The site on this GIY-YIG domain-containing protein, from the Bacteroidota/Chlorobiota group, poses a mixed chemical problem. A binder must cover nonpolar side chains on loops, strands and a helix while accommodating an acidic side chain and exposed backbone groups among them. The binder here is a nanobody (VHH). All structures and binding effects described are computed, and none are measured.

Target sequence: MKYYVYIIYSPGIDSYYKGQTSCLEDRLNRHNRGYEKATQHGAPWELVWSTTKPTRGEALQLEKKLKNLSREKTIEFIKKYS

Starting nanobody: QVQLQESGGGLVQAGGSLRLSCTTSGRTSDIRIMSWFRQAPGEEREFVGAIRLSDGNTYYADSVKGRFTISRDNAKNTFYLQMNSLKTEDTAVYYCAAYLRISSRSSILESYWGQGTQVTVSS

Numbering runs sequentially along each chain and follows no antibody scheme. In the starting model, the binder's CDR2 lies against the target loop around Pro44, CDR1 and CDR3 meet at target Glu46, and CDR3 extends to the target helix carrying Ile78. Each design is made from, and compared with, the baseline, meaning the best sequence so far.

## Design 1: R32Q

R32Q in CDR1 is predicted to be severely damaging. Binder Arg32 lies against target Glu46 and forms a salt bridge with it, whereas the glutamine variant has no reliable bound structure. Glutamine can form hydrogen bonds but carries no charge, so loss of the ion pair is a likely cause.

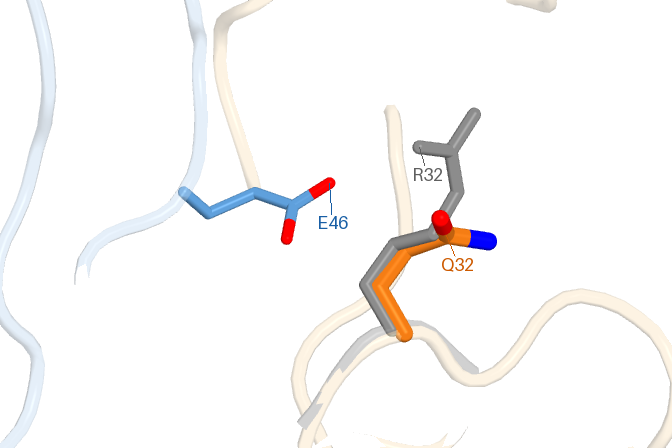
R32Q overlaid on the baseline pose near target Glu46, with the old side chain gray, the new one orange and target residues blue. Throughout, dashed lines are the polar contacts of just the one model drawn; the description keeps to bonds found in a majority of the models.

## Design 2: A50I

With A50I in CDR2, predicted binding is much weaker. The methyl group of binder Ala50 touches target Pro44, and with isoleucine the nanobody cannot be placed with confidence. The larger, branched side chain may hold the target loop away.

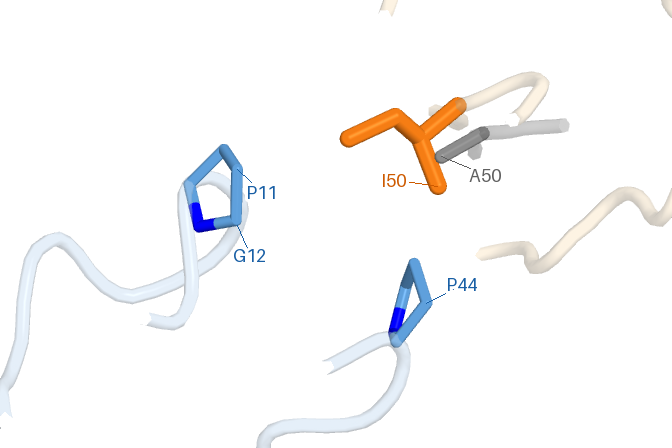
A50I with target Pro11, Gly12 and Pro44.

## Design 3: I108T

The CDR3 substitution I108T is computed to be highly unfavorable. Binder Ile108 sits among target Tyr16, Ile75, Ile78 and Lys79, a largely nonpolar patch. The threonine variant yields no dependable complex, plausibly because it covers less of this surface and brings a hydroxyl into oily surroundings.

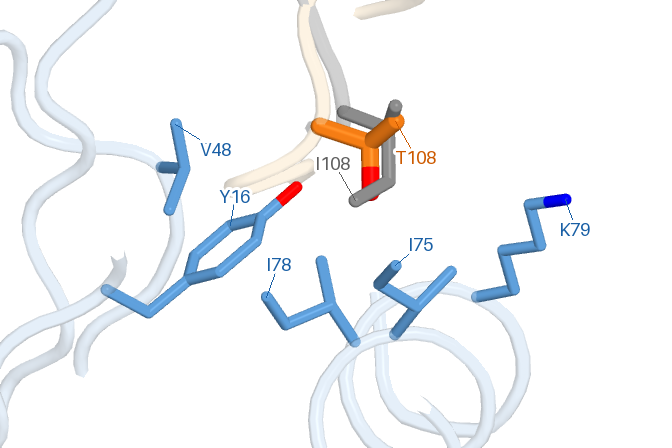
I108T overlaid on the baseline pose, with target Tyr16, Val48, Ile75, Ile78 and Lys79.

## Design 4: Y99R

Y99R, also in CDR3, makes predicted binding far weaker. Binder Tyr99 rests against target Tyr9 and Pro11, while the arginine variant's placement is uncertain. An aromatic face suits these ring-shaped neighbors, and a flexible, charged chain is probably a poor replacement.

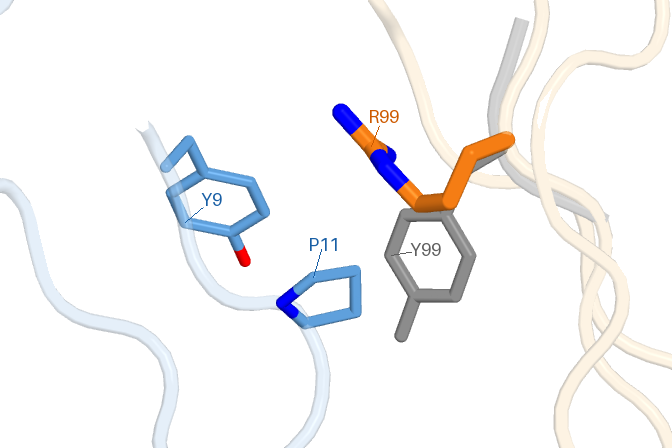
Y99R overlaid on the baseline pose, with target Tyr9 and Pro11.

## Design 5: R52Y

In CDR2, R52Y is predicted to be very damaging. Binder Arg52 lies along target Asn32 and Pro44. No trustworthy arrangement emerges with tyrosine, whose rigid ring may be unable to follow the path of the arginine chain.

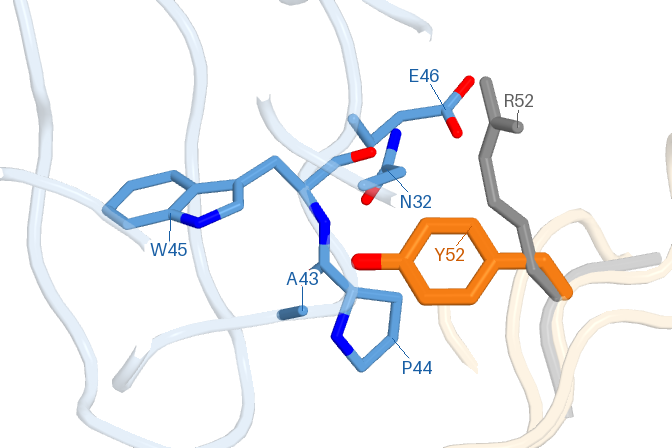
R52Y overlaid on the baseline pose, with target Asn32 and Ala43 through Glu46.

## Design 6: R52F

R52F is computed to be strongly unfavorable too. Where binder Arg52 meets target Asn32 and Pro44, phenylalanine leaves the binding geometry unresolved. Since removing tyrosine's hydroxyl brings no rescue, the problem appears to be either the ring or the missing charge.

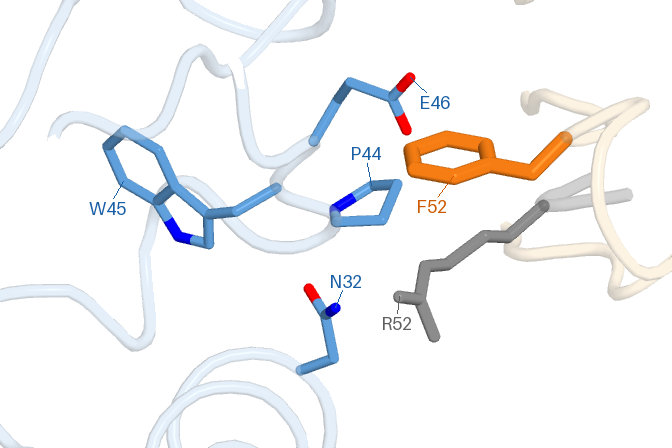
R52F with target Asn32, Pro44, Trp45 and Glu46.

## Design 7: R52M

R52M is predicted to be tolerated, with essentially no change. Binder Met52 keeps the contact with target Pro44 and touches Glu46 in place of Asn32. Nearby, binder Ile33 leaves target Pro44, and binder Tyr59 trades its hydrogen bond to target Asn32 for simple packing.

Methionine is neutral, so the aromatic substitutions more likely suffer from their shape than from lost charge. The baseline keeps Arg52.

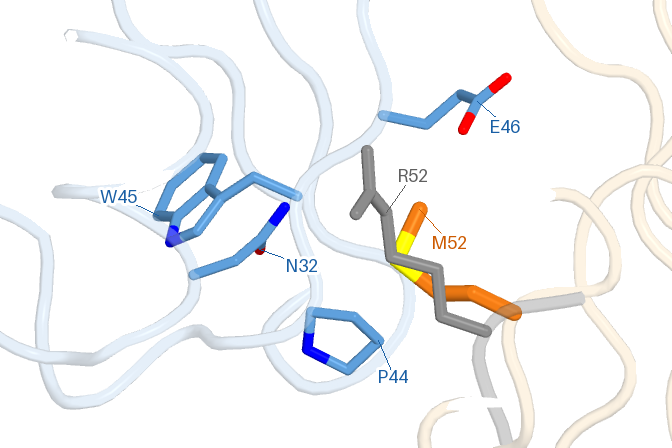
R52M with target Asn32, Pro44, Trp45 and Glu46.

## Design 8: Y59S

Predicted binding is much weaker with Y59S in CDR2. Binder Tyr59 hydrogen-bonds to the backbone of target Asn32 and covers Ala43 and Pro44, of which serine reaches only Ala43. Binder Ile108 also loses touch with target Lys79. A hydroxyl alone seems insufficient without the reach and surface of the ring.

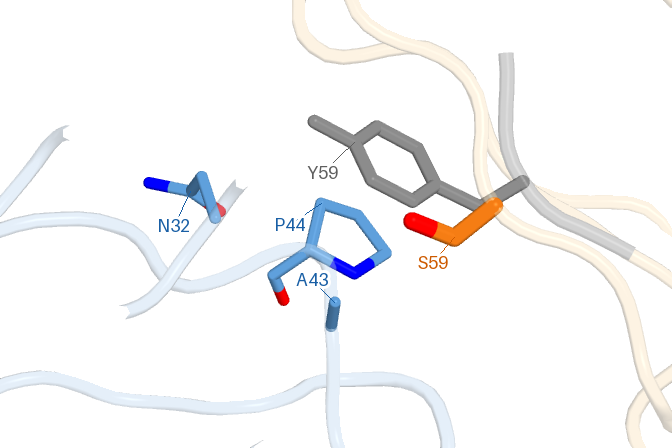
Y59S with target Asn32, Ala43 and Pro44.

## Design 9: A50V

A50V is predicted to be highly damaging. The contact between binder Ala50 and target Pro44 gives way to a model with no settled binding mode. Valine is smaller than isoleucine, which suggests that even modest added bulk is too much here.

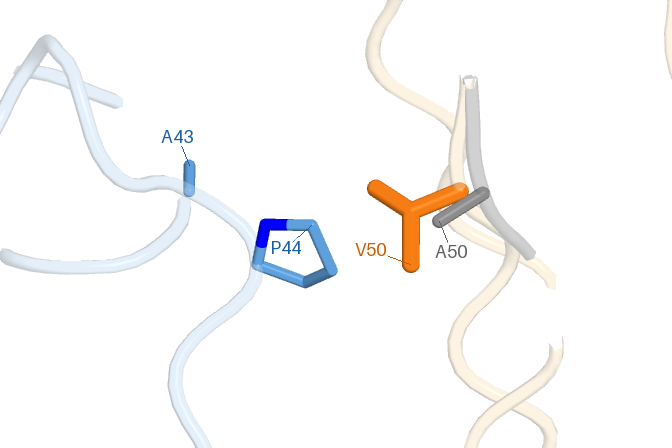
A50V overlaid on the baseline pose, with target Ala43 and Pro44.

## Design 10: A50Y

The substitution A50Y is computed to be very unfavorable. With a ring replacing the methyl group that touches target Pro44, there is again no credible complex. Aliphatic and aromatic replacements fare alike, pointing to limited room as their shared difficulty.

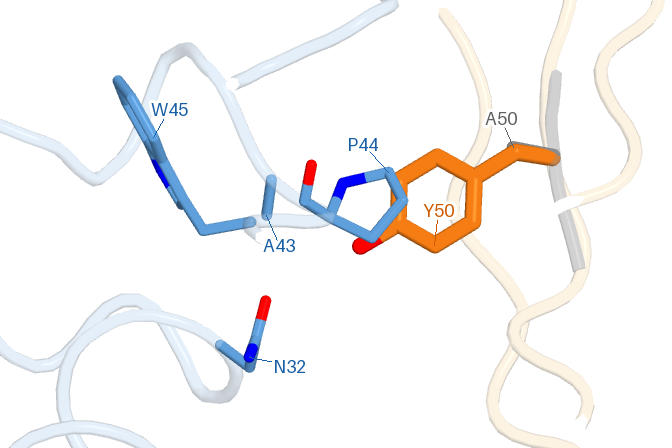
A50Y overlaid on the baseline pose, with target Asn32, Ala43, Pro44 and Trp45.

## Design 11: S107V

S107V in CDR3 gives weaker predicted binding. Binder Ser107 touches target Val48 and hydrogen-bonds to its backbone. Valine keeps the packing and also reaches target Ile78 and Ser82, but gives up the hydrogen bond, while binder Tyr99 loses target Tyr9. The added contacts apparently do not repay these losses, and the starting sequence remains the baseline.

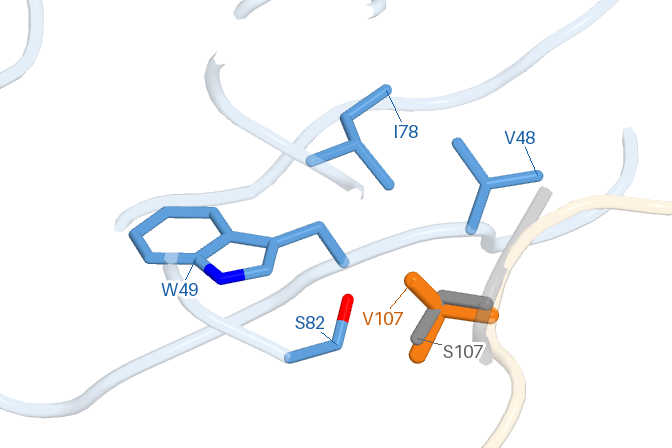
S107V with target Val48, Trp49, Ile78 and Ser82.

## Design 12: I108L

I108L is predicted to be advantageous and becomes the baseline. Binder Leu108 stays against target Tyr16, Ile78 and Lys79 but no longer meets Ile75. New packing appears between binder Ile33 and target Glu46, binder Tyr59 and target Asn32, and binder Ile102 and target Lys79. Meanwhile, Tyr59 loses its hydrogen bond to the Asn32 backbone, and binder Arg101 loses both its salt bridge to target Glu46 and its hydrogen bond to the backbone of Leu47.

Leucine preserves size and hydrophobicity while moving the branch outward, which may let the loop settle more comfortably. The contacts alone do not explain the gain.

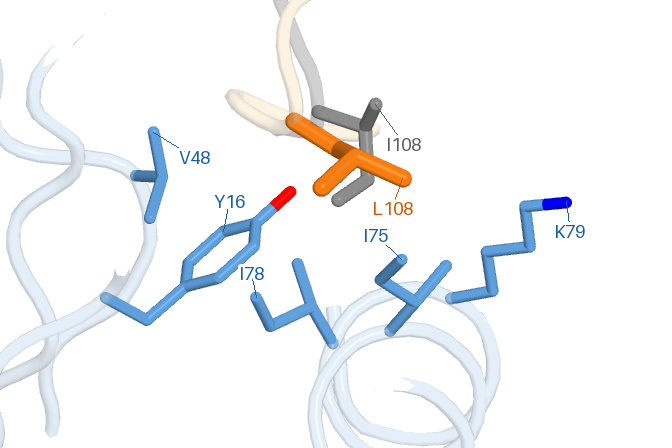
I108L with target Tyr16, Val48, Ile75, Ile78 and Lys79.

## Design 13: R52F

On the Leu108 baseline, R52F is again computed to be strongly unfavorable. Binder Arg52 now touches target Pro44 and forms a salt bridge with Glu46, and the phenylalanine variant cannot be reliably positioned. The ring probably still fits poorly, and the lost charge may add to the cost.

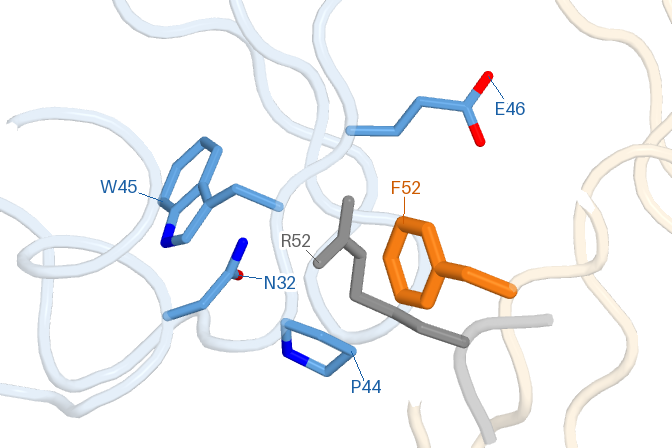
R52F beside target Asn32, Pro44, Trp45 and Glu46.

## Design 14: L109D

Predicted binding is far weaker with L109D in CDR3. Binder Leu109 leans on target Glu46, while the aspartate variant has no well-defined bound form. Repulsion between neighboring carboxylates is a reasonable explanation.

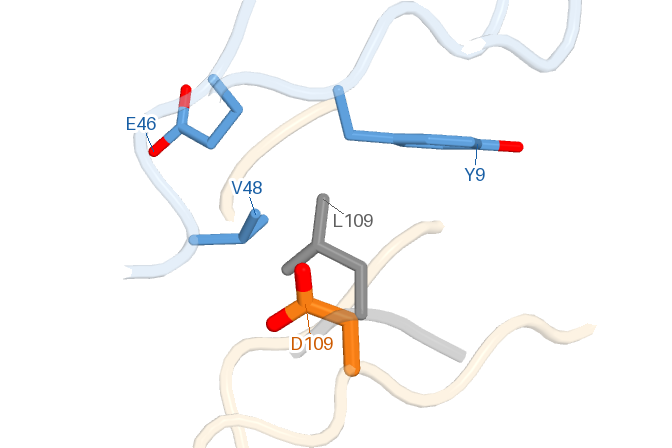
L109D overlaid on the baseline pose, with target Tyr9, Glu46 and Val48.

## Design 15: L109G

L109G leaves predicted binding about the same and is not carried forward. Glycine gives up leucine's contact with target Glu46 and makes no lasting one of its own. Binder Tyr59 and Ser107 regain hydrogen bonds to the backbones of target Asn32 and Val48, respectively, and binder Tyr99 meets Glu46. Against this, binder Ile102 leaves target Lys79, and binder Ser106 loses a hydrogen bond to target Ser82.

The leucine side chain thus seems dispensable, supporting the idea that aspartate does harm through its charge.

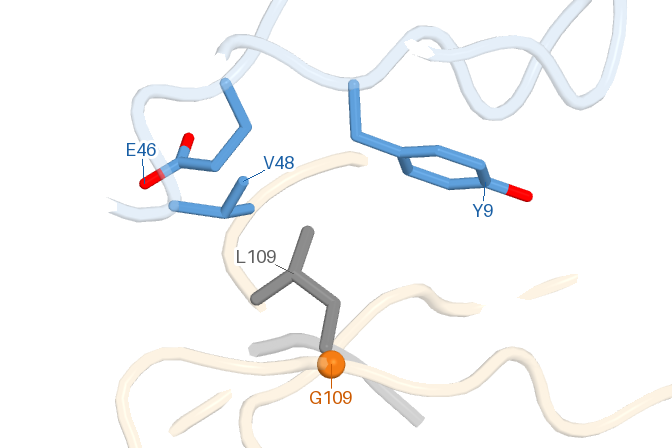
L109G with target Tyr9, Glu46 and Val48.

## Design 16: Y59R

Y59R is predicted to be severely damaging. In this baseline, binder Tyr59 covers target Asn32, Ala43 and Pro44 without its earlier hydrogen bond, and arginine produces no convincing complex. Both short and long polar replacements do badly, suggesting that ring packing is the main contribution.

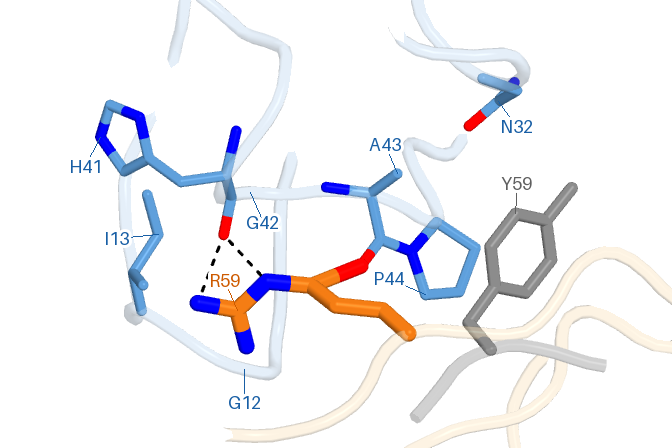
Y59R with target residues including Gly12, Asn32, Ala43 and Pro44.

## Design 17: S111P

S111P in CDR3 is computed to be neutral, so the baseline stands. Neither serine nor proline makes persistent contact with the target, although binder Leu109 picks up target Tyr9. The loop appears to accept proline's backbone restriction without benefiting from it.

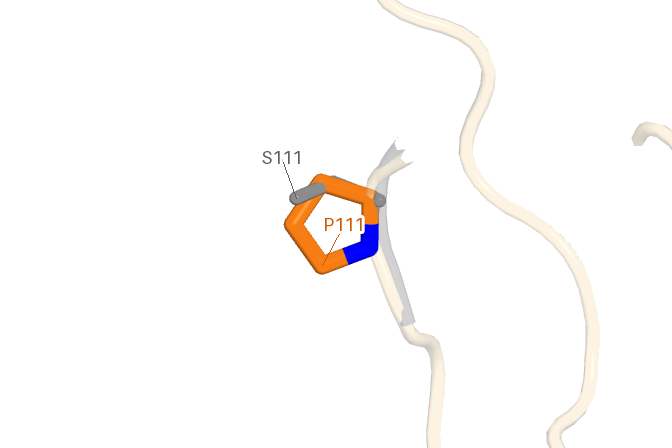
S111P, with no target residue near enough to be drawn.

## Design 18: L108M

With L108M, predicted binding is weaker, and leucine stays. Binder Met108 retains target Tyr16 and Ile78 and exchanges Lys79 for Ile75. Binder Arg101 recovers its polar links to target Glu46 and Leu47, but the packing that binder Ile33, Tyr59 and Ile102 gain with I108L disappears. Hydrophobicity alone seems insufficient here, and flexible methionine may cost more to hold in place.

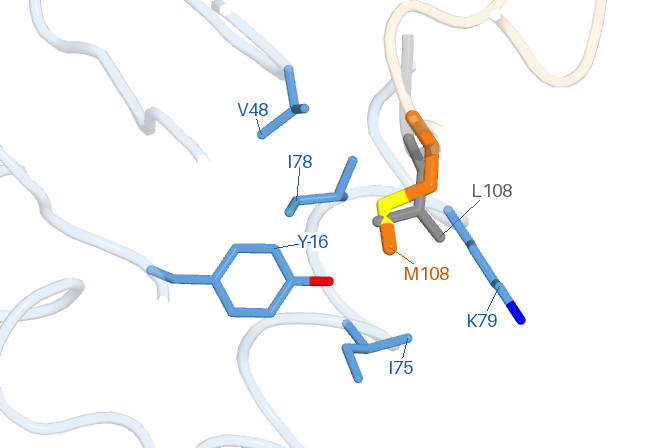
L108M with target Tyr16, Val48, Ile75, Ile78 and Lys79.

## Design 19: S107L

S107L is computed to be favorable and joins the baseline. Binder Ser107 touches only target Val48, whereas leucine spans Leu47 and Val48. Binder Arg101 regains its salt bridge with target Glu46 and its hydrogen bond to the Leu47 backbone. Binder Ile33 and Ile102 lose target Pro44 and Lys79, respectively.

Leucine branches farther from the backbone than valine and may fit this strand better. The backgrounds also differ: S107V removes a hydrogen bond that serine already lacks here, so shape may not be the whole reason.

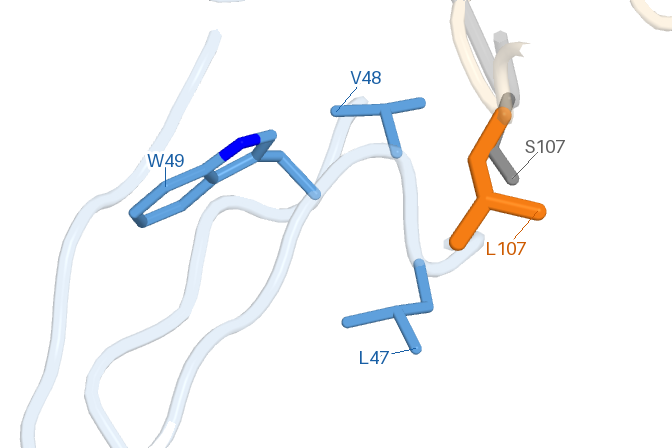
S107L with target Leu47, Val48 and Trp49.

## The resulting nanobody

The best design overall carries S107L and I108L. Its predicted binding is stronger than that of the starting nanobody, and its interface is modelled with confidence.

Final sequence: QVQLQESGGGLVQAGGSLRLSCTTSGRTSDIRIMSWFRQAPGEEREFVGAIRLSDGNTYYADSVKGRFTISRDNAKNTFYLQMNSLKTEDTAVYYCAAYLRISSRSLLLESYWGQGTQVTVSS

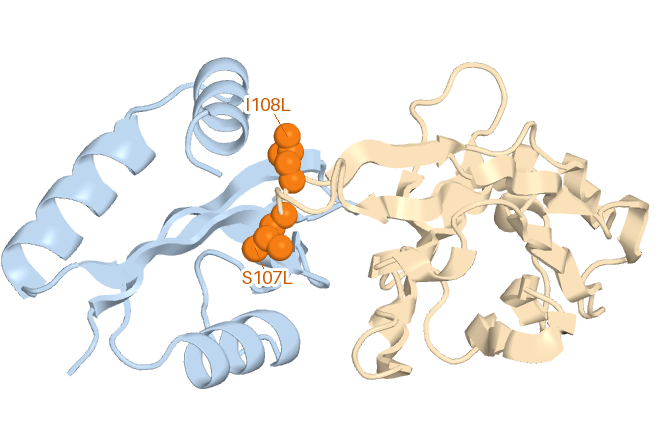
The whole final complex, with the target pale blue, the binder pale orange and the S107L and I108L side chains as orange spheres.

## What this target wants

The predictions favor positive charge around target Glu46, supplied in the final model by binder Arg32, Arg52 and Arg101. The evidence is clearest for Arg32, and Arg101 is never substituted. Binder position 52 appears chiefly to need a long, flexible chain, since methionine serves about equally well in the starting background.

Against the target's prolines, the models prefer aromatic rings at binder positions 59 and 99, with a small alanine at 50. Toward target Leu47, Val48 and the Ile78 helix, they favor leucine at binder positions 107 and 108. Exact shape seems to matter there, and touching more target residues does not ensure stronger predicted binding. Binder positions 109 and 111 are more permissive, accepting glycine and proline, respectively.

In the binder, the predictions argue against neutralizing position 32, enlarging 50, putting a ring at 52, or removing the rings at 59 and 99. They also disfavor valine at 107, threonine or methionine at 108, and an acidic side chain at 109 beside target Glu46.